Designing an antibody Fv against a bacterial DUF4926 domain-containing protein

Target sequence: MIAEHDTVVLTTAIAEHGLQAGDVGTVVHAYPDAQAFEVEFVSGDGSTVAVVTVEAGGVRPVAGSEILHVRNLPAST

Starting Fv, numbered sequentially along each chain: VH: QVQLVQSGAEVKKPGSSVKVSCKASGYTLTGYSTHWVRQAPGQGLEWIGWINTFYGATEYNEKFKGKATITADESTNTAYMELSSLRSEDTAVYYCARTSPPPRLAYWGQGTLVTVSS VL: DIQMTQSPSTLSASVGDRVTITCRSSQSISNSYGLNFLEWYQQKPGKAPKLLIYKASNLESGVPARFSGSGSGTEFTLTISSLQPDDFATYYCFQDKSNPLTFGQGTKVEVK

Modelled complex:
């Protein structure tokens, strides 16, 4: 089960925050019934892009065989 | 329309068991965790446990471990709670409740009164 | 385990009064991101509880605007700005920060 402080990968986009499947975040709260997680996404300068509620299945753990990549955020428009 | 309909009231003798059903309509049980809550006569609300069928997980209040067993049947869209070795102290109204996103107990069954008497 | 304590246990009030109920937790039910894992429920005799407030301050859809919630850390407040006849009921706070999930003991709001 996904726990607080785990590194997780989005499985679906969250367009209102400019987040895409494959984006990596940190669990800042795991709800006791595992219905959802509060996940923080930060940019490379350490600033918070968003803290979003993600339902079960909308994130997965980073696999031990995975190399993390970076993605540029879209420009503000 | 989201609705939880529980089985009817039960009168049981000490030492027996009871299985309370909670039939979901307007949604699929798989998508949402289901909680059980009890209320003894004249008393407050007490959380019993939850079931999450997406992860295949349950959790119980320690007070109810060995007393309550929470299950679900996805094919009939029904959650269940079985109480074993009933005693008079188990007399209460038992509620099922469903979470909503963001997680919160937004929908409740009507309650099932279980009365344990000799 | 996180204990939830409400005050007062019973409150006598008249229609039109401002009503305040306090809920205290034995340990913080907030996190460093400002999330507050507290809910408020209303219950009338013979009825199932009804969700009023989630995450301490968010009003559930369909709940009248006279209800509001506030607080963080270990102390939380439910406020009814102008009590209506429909509001005489018992109110419970509930934490969903960690297992086991716990309710406060309840606050009965009754007619003066």
């Amino acid at each position: 089960m996904i726990a607080e402080h785990d590194t997780v990968v989005l499985t679906t986009a969250i367009a209102e925050h400019g987040l895409q499947a494959g984006d990596v975040g940190t669990v800042v709260h795991a709800y006791p019934d595992a219905q959802a997680f509060e996940v923080e996404f930060v940019s490379g300068d350490g600033s918070t892009v968003a803290v979003v509620t993600v339902e079960a299945g909308g994130v997965r753990p980073v696999a031990g065989s995975e190399i993390l990549h970076v993605r540029n955020l879209p420009a503000s428009t | 329309q989201v609705q939880l309909v529980q089985s009817g009231a039960e009168v049981k003798k000490p030492g027996s068991s009871v299985k309370v059903s909670c039939k979901a309509s307007g949604y699929t049980l798989t998508g949402y965790s289901t909680h059980w809550v009890r209320q003894a006569p004249g008393q407050g609300l007490e959380w019993i446990g939850w079931i999450n069928t997406f992860y295949g997980a349950t959790e119980y209040n320690e007070k109810f471990k060995g007393k309550a067993t929470i299950t679900a049947d996805e094919s009939t869209n029904t959650a269940y709670m079985e109480l074993s070795s009933l005693r008079s102290e188990d007399t209460a109204v038992y509620y099922c409740a469903r979470t909503s996103p963001p997680p919160r107990l937004a929908y409740w069954g009507q309650g099932t009164l279980v009365t344990v008497s000799s | 385990d996180i204990q939830m304590t409400q005050s007062p246990s019973t409150l006598s009030a008249s229609v039109g009064d401002r009503v305040t109920i306090t809920c205290r937790s034995s340990q913080s039910i907030s996190n460093s991101y400002g999330l507050n894992f507290l809910e408020w429920y209303q219950q009338k005799p013979g009825k199932a509880p009804k969700l009023l407030i989630y995450k301490a301050s968010n009003l559930e859809s369909g709940v009248p605007a006279r209800f509001s919630g506030s607080g963080s850390g270990t102390e939380f407040t439910l406020t009814i700005s102008s009590l209506q006849p429909d509001d005489f009921a018992t109110y419970y706070c509930f934490q969903d920060k960690s297992n086991p999930l716990t309710f406060g003991q309840g606050t009965k709001v009754e007619v003066k």

Every structure and binding outcome here is a computer prediction, not a measurement.

Variant 1. Heavy Pro102Tyr + light Tyr33Phe was predicted to bind about as well as the starting design, which remained the incumbent. In CDR-H3, proline had only grazed target Thr53, whereas tyrosine lay against Thr53 and Tyr31. In CDR-L1, phenylalanine still rested on target Val28 and Glu40 but lacked the hydroxyl that had hydrogen-bonded to Glu40. These changes may have cancelled, or each mattered little.

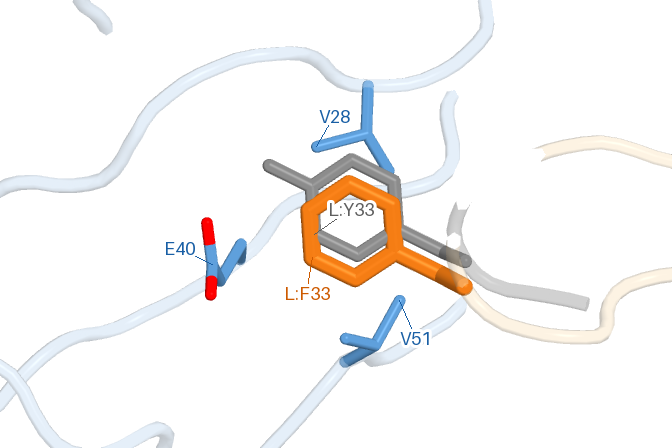
Light Tyr33Phe beside target Val28, Glu40 and Val51, with the old side chain gray, the new one orange and target residues blue. Only one of the repeated predictions is pictured each time, with dashes for its possible hydrogen bonds; the text follows the consensus of the predictions, so the two can differ.

Variant 2. With light Leu35Phe + light Asn99Leu, predicted affinity fell sharply. Leu35 in CDR-L1 had leaned on target Glu38, and Asn99 in CDR-L3 had hydrogen-bonded to the backbone of target Pro32, which a leucine side chain cannot do. The variant could not be placed reliably, so its contacts offered no explanation.

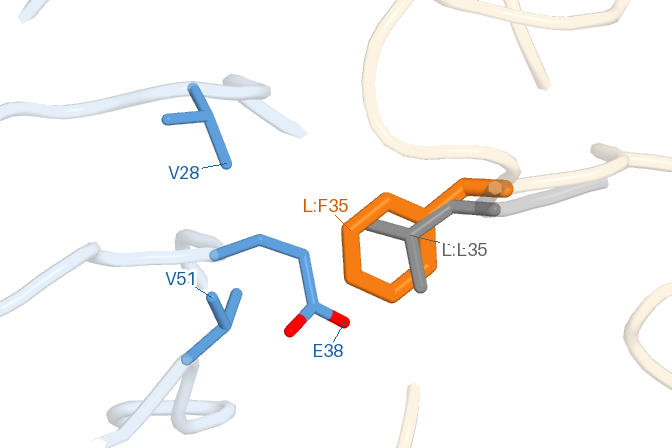
Light Leu35Phe near target Val28, Glu38 and Val51.

Variant 3. Light Tyr33Asn + light Phe37His + light Lys55Asn worsened the computed affinity. Asn33 left target Val28 and Glu40, touching only Val51. His37 kept phenylalanine's contacts with target His29 and Tyr31 and added a hydrogen bond to His29. In CDR-L2, neutral Asn55 gave up the salt bridge to target Glu38. Losing hold of both glutamates plausibly outweighed the new bond.

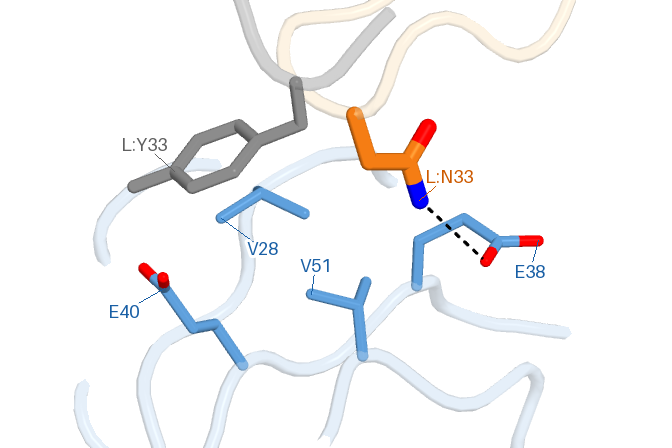
Light Tyr33Asn near target Val28, Glu38, Glu40 and Val51.

Variant 4. Heavy Tyr32His + light Leu35Met read as a probable gain in predicted affinity and became the incumbent. Histidine in CDR-H1 brushed target Gln35 as tyrosine had, and methionine lay against target Glu38 as leucine had. Flexible, unbranched methionine may have fitted better, but the contacts did not explain the gain or single out either swap.

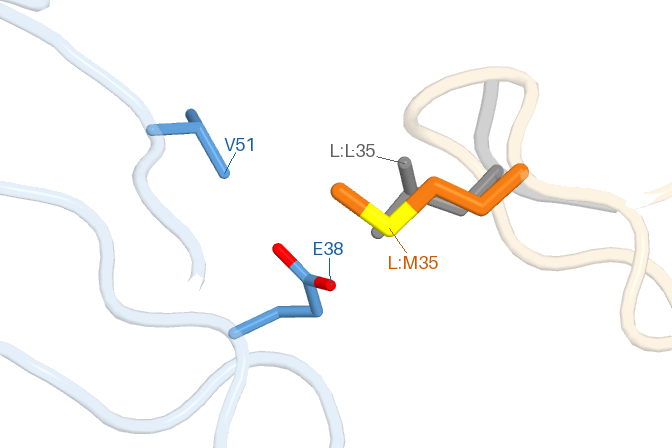
Light Leu35Met beside target Glu38 and Val51.

Variant 5. Heavy Ala57Gln + light Tyr33Phe was expected to bind about as well as the incumbent and was not kept. In CDR-H2, alanine had rested on target Met1, while glutamine only skimmed Met1 and Ala34. Phe33 again lost the hydrogen bond but still covered target Val28, Glu40 and Val51, suggesting that the ring mattered more than its hydroxyl.

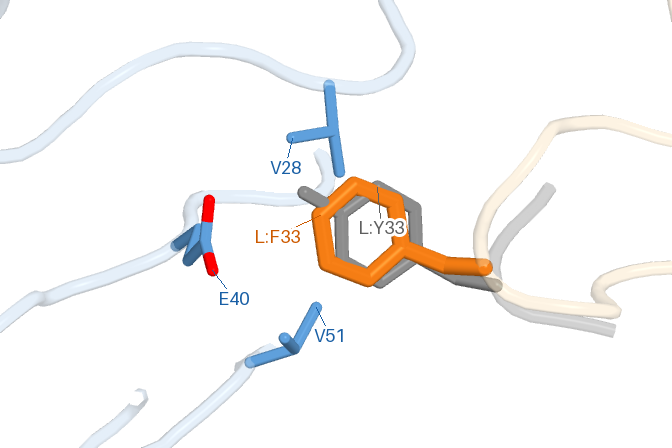
Light Tyr33Phe with target Val28, Glu40 and Val51.

Variant 6. After light Asp96Asn + light Asn99Leu, modelled affinity decreased. Position 96 in CDR-L3 stayed at the fringe of target His29, Tyr31 and Pro32. Leu99 still touched Pro32 but lost the backbone hydrogen bond, possibly leaving a polar group unpaired. A hydrogen bond from light Lys55 to target Tyr31 also disappeared.

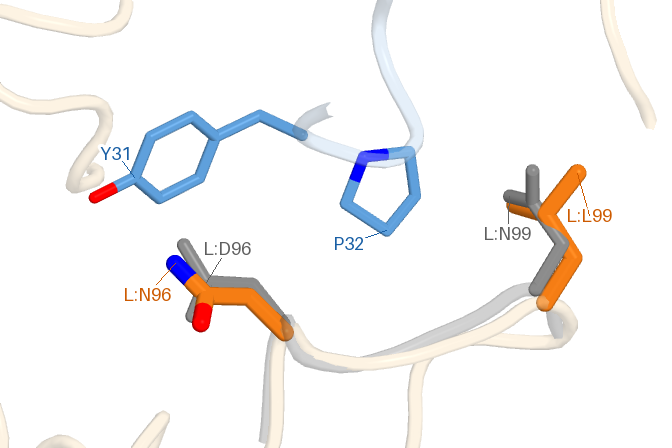
Light Asp96Asn + light Asn99Leu near target Tyr31 and Pro32.

Variant 7. Heavy Asn52Trp + heavy Tyr55Phe made the predicted affinity much worse. In CDR-H2, Asn52 had hydrogen-bonded to the backbone of target Asp33 and Ala34, while Tyr55 lay across target Met1, Ala34, Phe37 and Ala56. No trustworthy pose emerged. Bulky tryptophan in a snug polar site was a plausible cause, though the swaps were not separated.

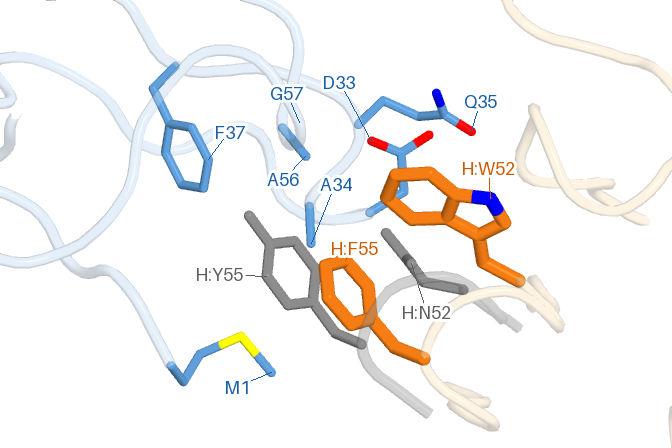
Heavy Asn52Trp + heavy Tyr55Phe near target Met1, Asp33, Ala34, Gln35 and Phe37.

Variant 8. Heavy Tyr55Asn + heavy Pro102Asp + light Asp96Glu looked like a loss in computed affinity. Small, polar Asn55 barely reached target Met1 and Ala34 and abandoned Phe37 and Ala56. The other swapped positions stayed peripheral, and light Lys55 traded its hydrogen bond from target Tyr31 to Thr53. Uncovering the nonpolar patch seemed the likeliest cost.

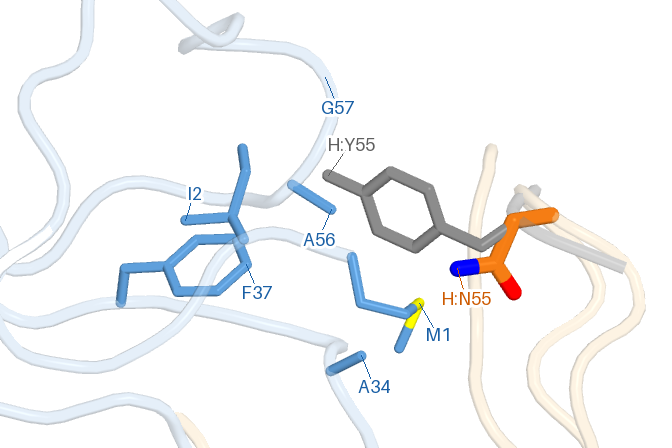
Heavy Tyr55Asn near target Met1, Ala34, Phe37 and Ala56.

Variant 9. Light Met35Asn + light Asp96Asn + light Asn99Thr was predicted to bind far less tightly than the incumbent. Asn35 still met target Glu38, though with less nonpolar surface, and Asn96 remained marginal. Threonine, with its shorter polar reach, lost the backbone bond to target Pro32 and hardly touched it, which may have contributed. Light Lys55 again released target Tyr31.

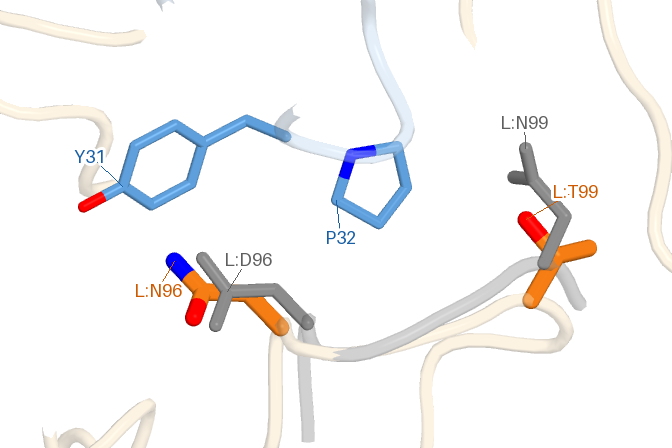
Light Asp96Asn + light Asn99Thr near target Tyr31 and Pro32.

Variant 10. With light Tyr33Ile + light Asp96Gly, expected affinity dropped. Isoleucine kept target Val28 and Val51 but lost Glu40 entirely, and glycine gave up a faint contact with target Tyr31. Since phenylalanine had been tolerated at position 33, a ring's reach may have counted for more than hydrophobicity alone. Glycine could also have loosened CDR-L3.

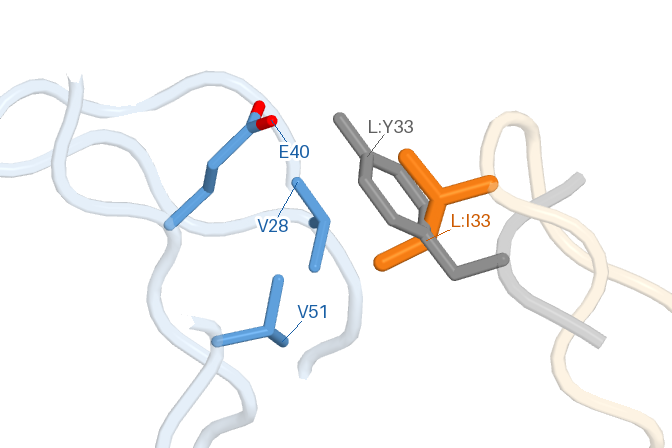
Light Tyr33Ile beside target Val28, Glu40 and Val51.

Variant 11. Heavy Gly31Asp + light Asp96Asn improved the modelled affinity and became the incumbent. Asp31 in CDR-H1 kept glycine's backbone hydrogen bond to target Gln35, and Asn96 kept its faint contacts. Heavy Ser33 shifted its hydrogen bond from the backbone of target Asp33 to the side chain. The gain had no clear structural cause. It did suggest that Asp96Asn and the light Lys55 bond to target Tyr31, lost here too, had not alone caused the earlier setbacks.

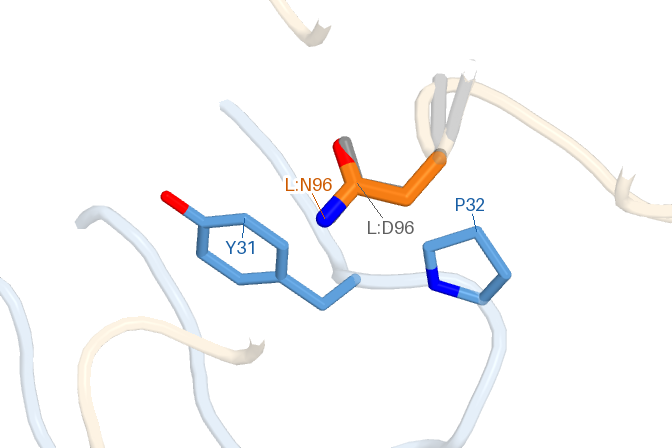
Light Asp96Asn near target Tyr31 and Pro32.

Variant 12. Heavy Ala57Trp + light Phe37Thr + light Lys55Tyr read as a large loss in predicted affinity. The swaps put bulk where alanine had grazed target Met1, removed the ring against target His29 and Tyr31, and eliminated the charge paired with target Glu38. Any could have hurt, and the pose was too uncertain to tell.

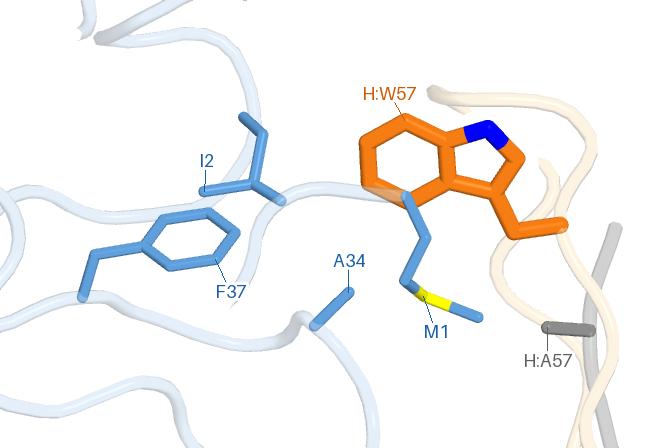
Heavy Ala57Trp near target Met1, Ile2, Ala34 and Phe37.

Variant 13. Heavy Ser33Ala + heavy Pro101Ala + heavy Ala106Asp was expected to bind more tightly than the incumbent and replaced it. Ala33 lost serine's hydrogen bond to target Asp33 but still touched it and kept the backbone bond to target Gln35. In CDR-H3, Ala101 met target Glu55 as proline had, and position 106 still made no lasting contact. Heavy Thr99 now hydrogen-bonded to target Asp33 and pressed against it and Gln35, so the swaps together may have let that loop settle closer.

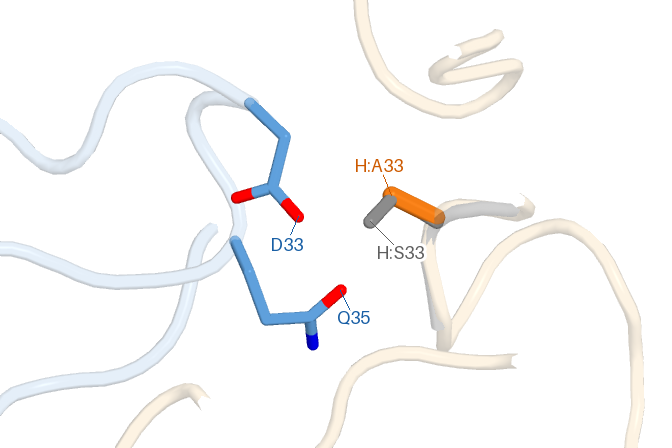
Heavy Ser33Ala beside target Asp33 and Gln35.

Variant 14. Following heavy His32Ile + heavy Asn52Lys, computed affinity fell steeply. Ile32 brushed target Gln35 as histidine had. Lys52 hydrogen-bonded to Gln35 but gave up the backbone of target Asp33 and Ala34, and heavy Tyr55 slipped off target Phe37. A long, charged side chain apparently could not stand in for the compact amide.

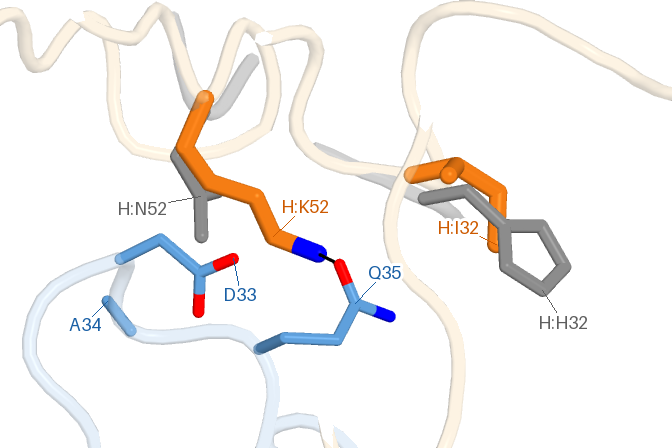
Heavy Asn52Lys + heavy His32Ile near target Asp33, Ala34 and Gln35.

Variant 15. Light Asn31Tyr + light Tyr33Ile worsened the predicted affinity. In CDR-L1, the new tyrosine rested on target Val28, which asparagine had only skimmed, but Ile33 lost steady contact with target Val28, Glu40 and Val51. A ring at position 31 seemingly did not make up for the one removed at 33.

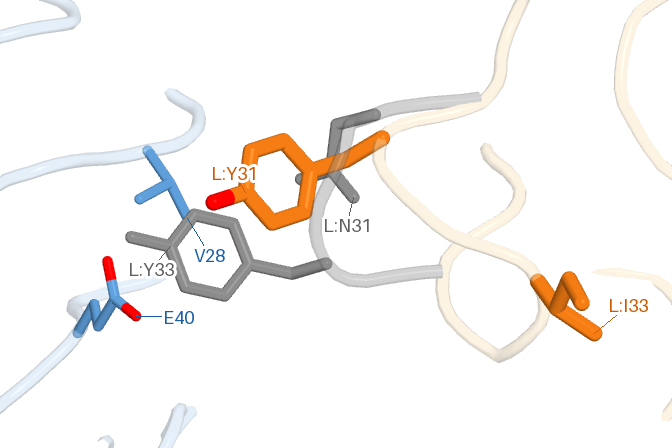
Light Tyr33Ile + light Asn31Tyr near target Val28 and Glu40, with the old binder laid onto the new pose.

Variant 16. Heavy Asn52Gly + heavy Tyr55Ile + light Lys97Arg looked like a loss in modelled affinity. Glycine dropped the backbone bonds to target Asp33 and Ala34, and isoleucine kept only target Met1. Arg97 in CDR-L3 hydrogen-bonded to target His29, which lysine had barely reached, but light Asn99 let go of target Pro32. The new bond probably could not offset those losses.

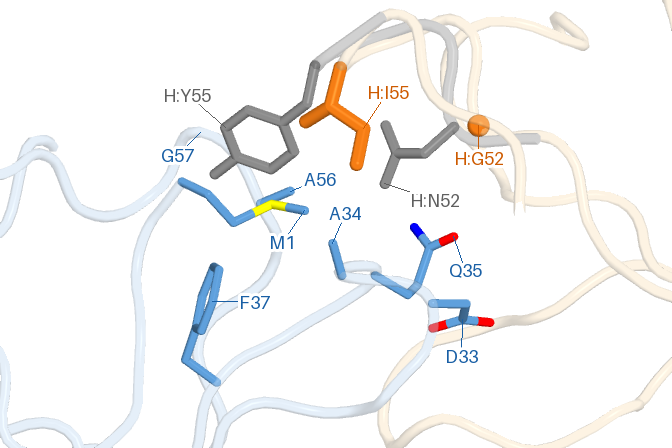
Heavy Tyr55Ile + heavy Asn52Gly near target Met1, Asp33, Ala34, Phe37 and Ala56.

The best design was variant 13, predicted to bind far better than the start and with a confidently modelled interface. It carried heavy Gly31Asp + Tyr32His + Ser33Ala + Pro101Ala + Ala106Asp and light Leu35Met + Asp96Asn.

Final Fv: VH: QVQLVQSGAEVKKPGSSVKVSCKASGYTLTDHATHWVRQAPGQGLEWIGWINTFYGATEYNEKFKGKATITADESTNTAYMELSSLRSEDTAVYYCARTSAPPRLDYWGQGTLVTVSS VL: DIQMTQSPSTLSASVGDRVTITCRSSQSISNSYGMNFLEWYQQKPGKAPKLLIYKASNLESGVPARFSGSGSGTEFTLTISSLQPDDFATYYCFQNKSNPLTFGQGTKVEVK

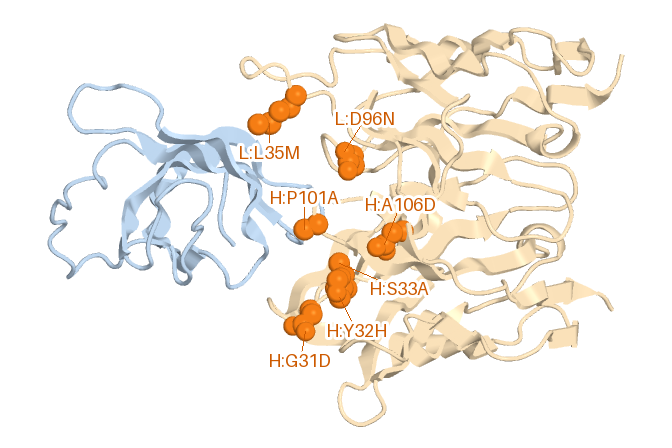
The final complex, with the target pale blue, the binder pale orange and side chains that differ from the start as orange spheres.

The predictions favored a binder that gripped the target loop from Tyr31 to Gln35 with compact polar groups. Asparagines at heavy 52 and light 99 bonded to its backbone, heavy His35 and Thr99 held target Asp33, and the backbone of heavy 31 and 33 met target Gln35. Heavy Trp50 and light Leu101 flanked target Pro32.

Around that loop, the predictions favored aromatic rings: heavy Tyr55 over target Met1, Ala34, Phe37 and Ala56, tyrosine or phenylalanine at light 33 over target Val28, Glu40 and Val51, and light Phe37 against target His29 and Tyr31. Target Glu38 appeared well served by positive light Lys55 and flexible light Met35.

Because swaps always came in groups, each preference remains an inference. The computed gains came from modest changes that left these anchors in place. The predictions argued against replacing either anchoring asparagine, trading those rings for smaller side chains, or removing the charge at light 55, even in exchange for a new hydrogen bond nearby.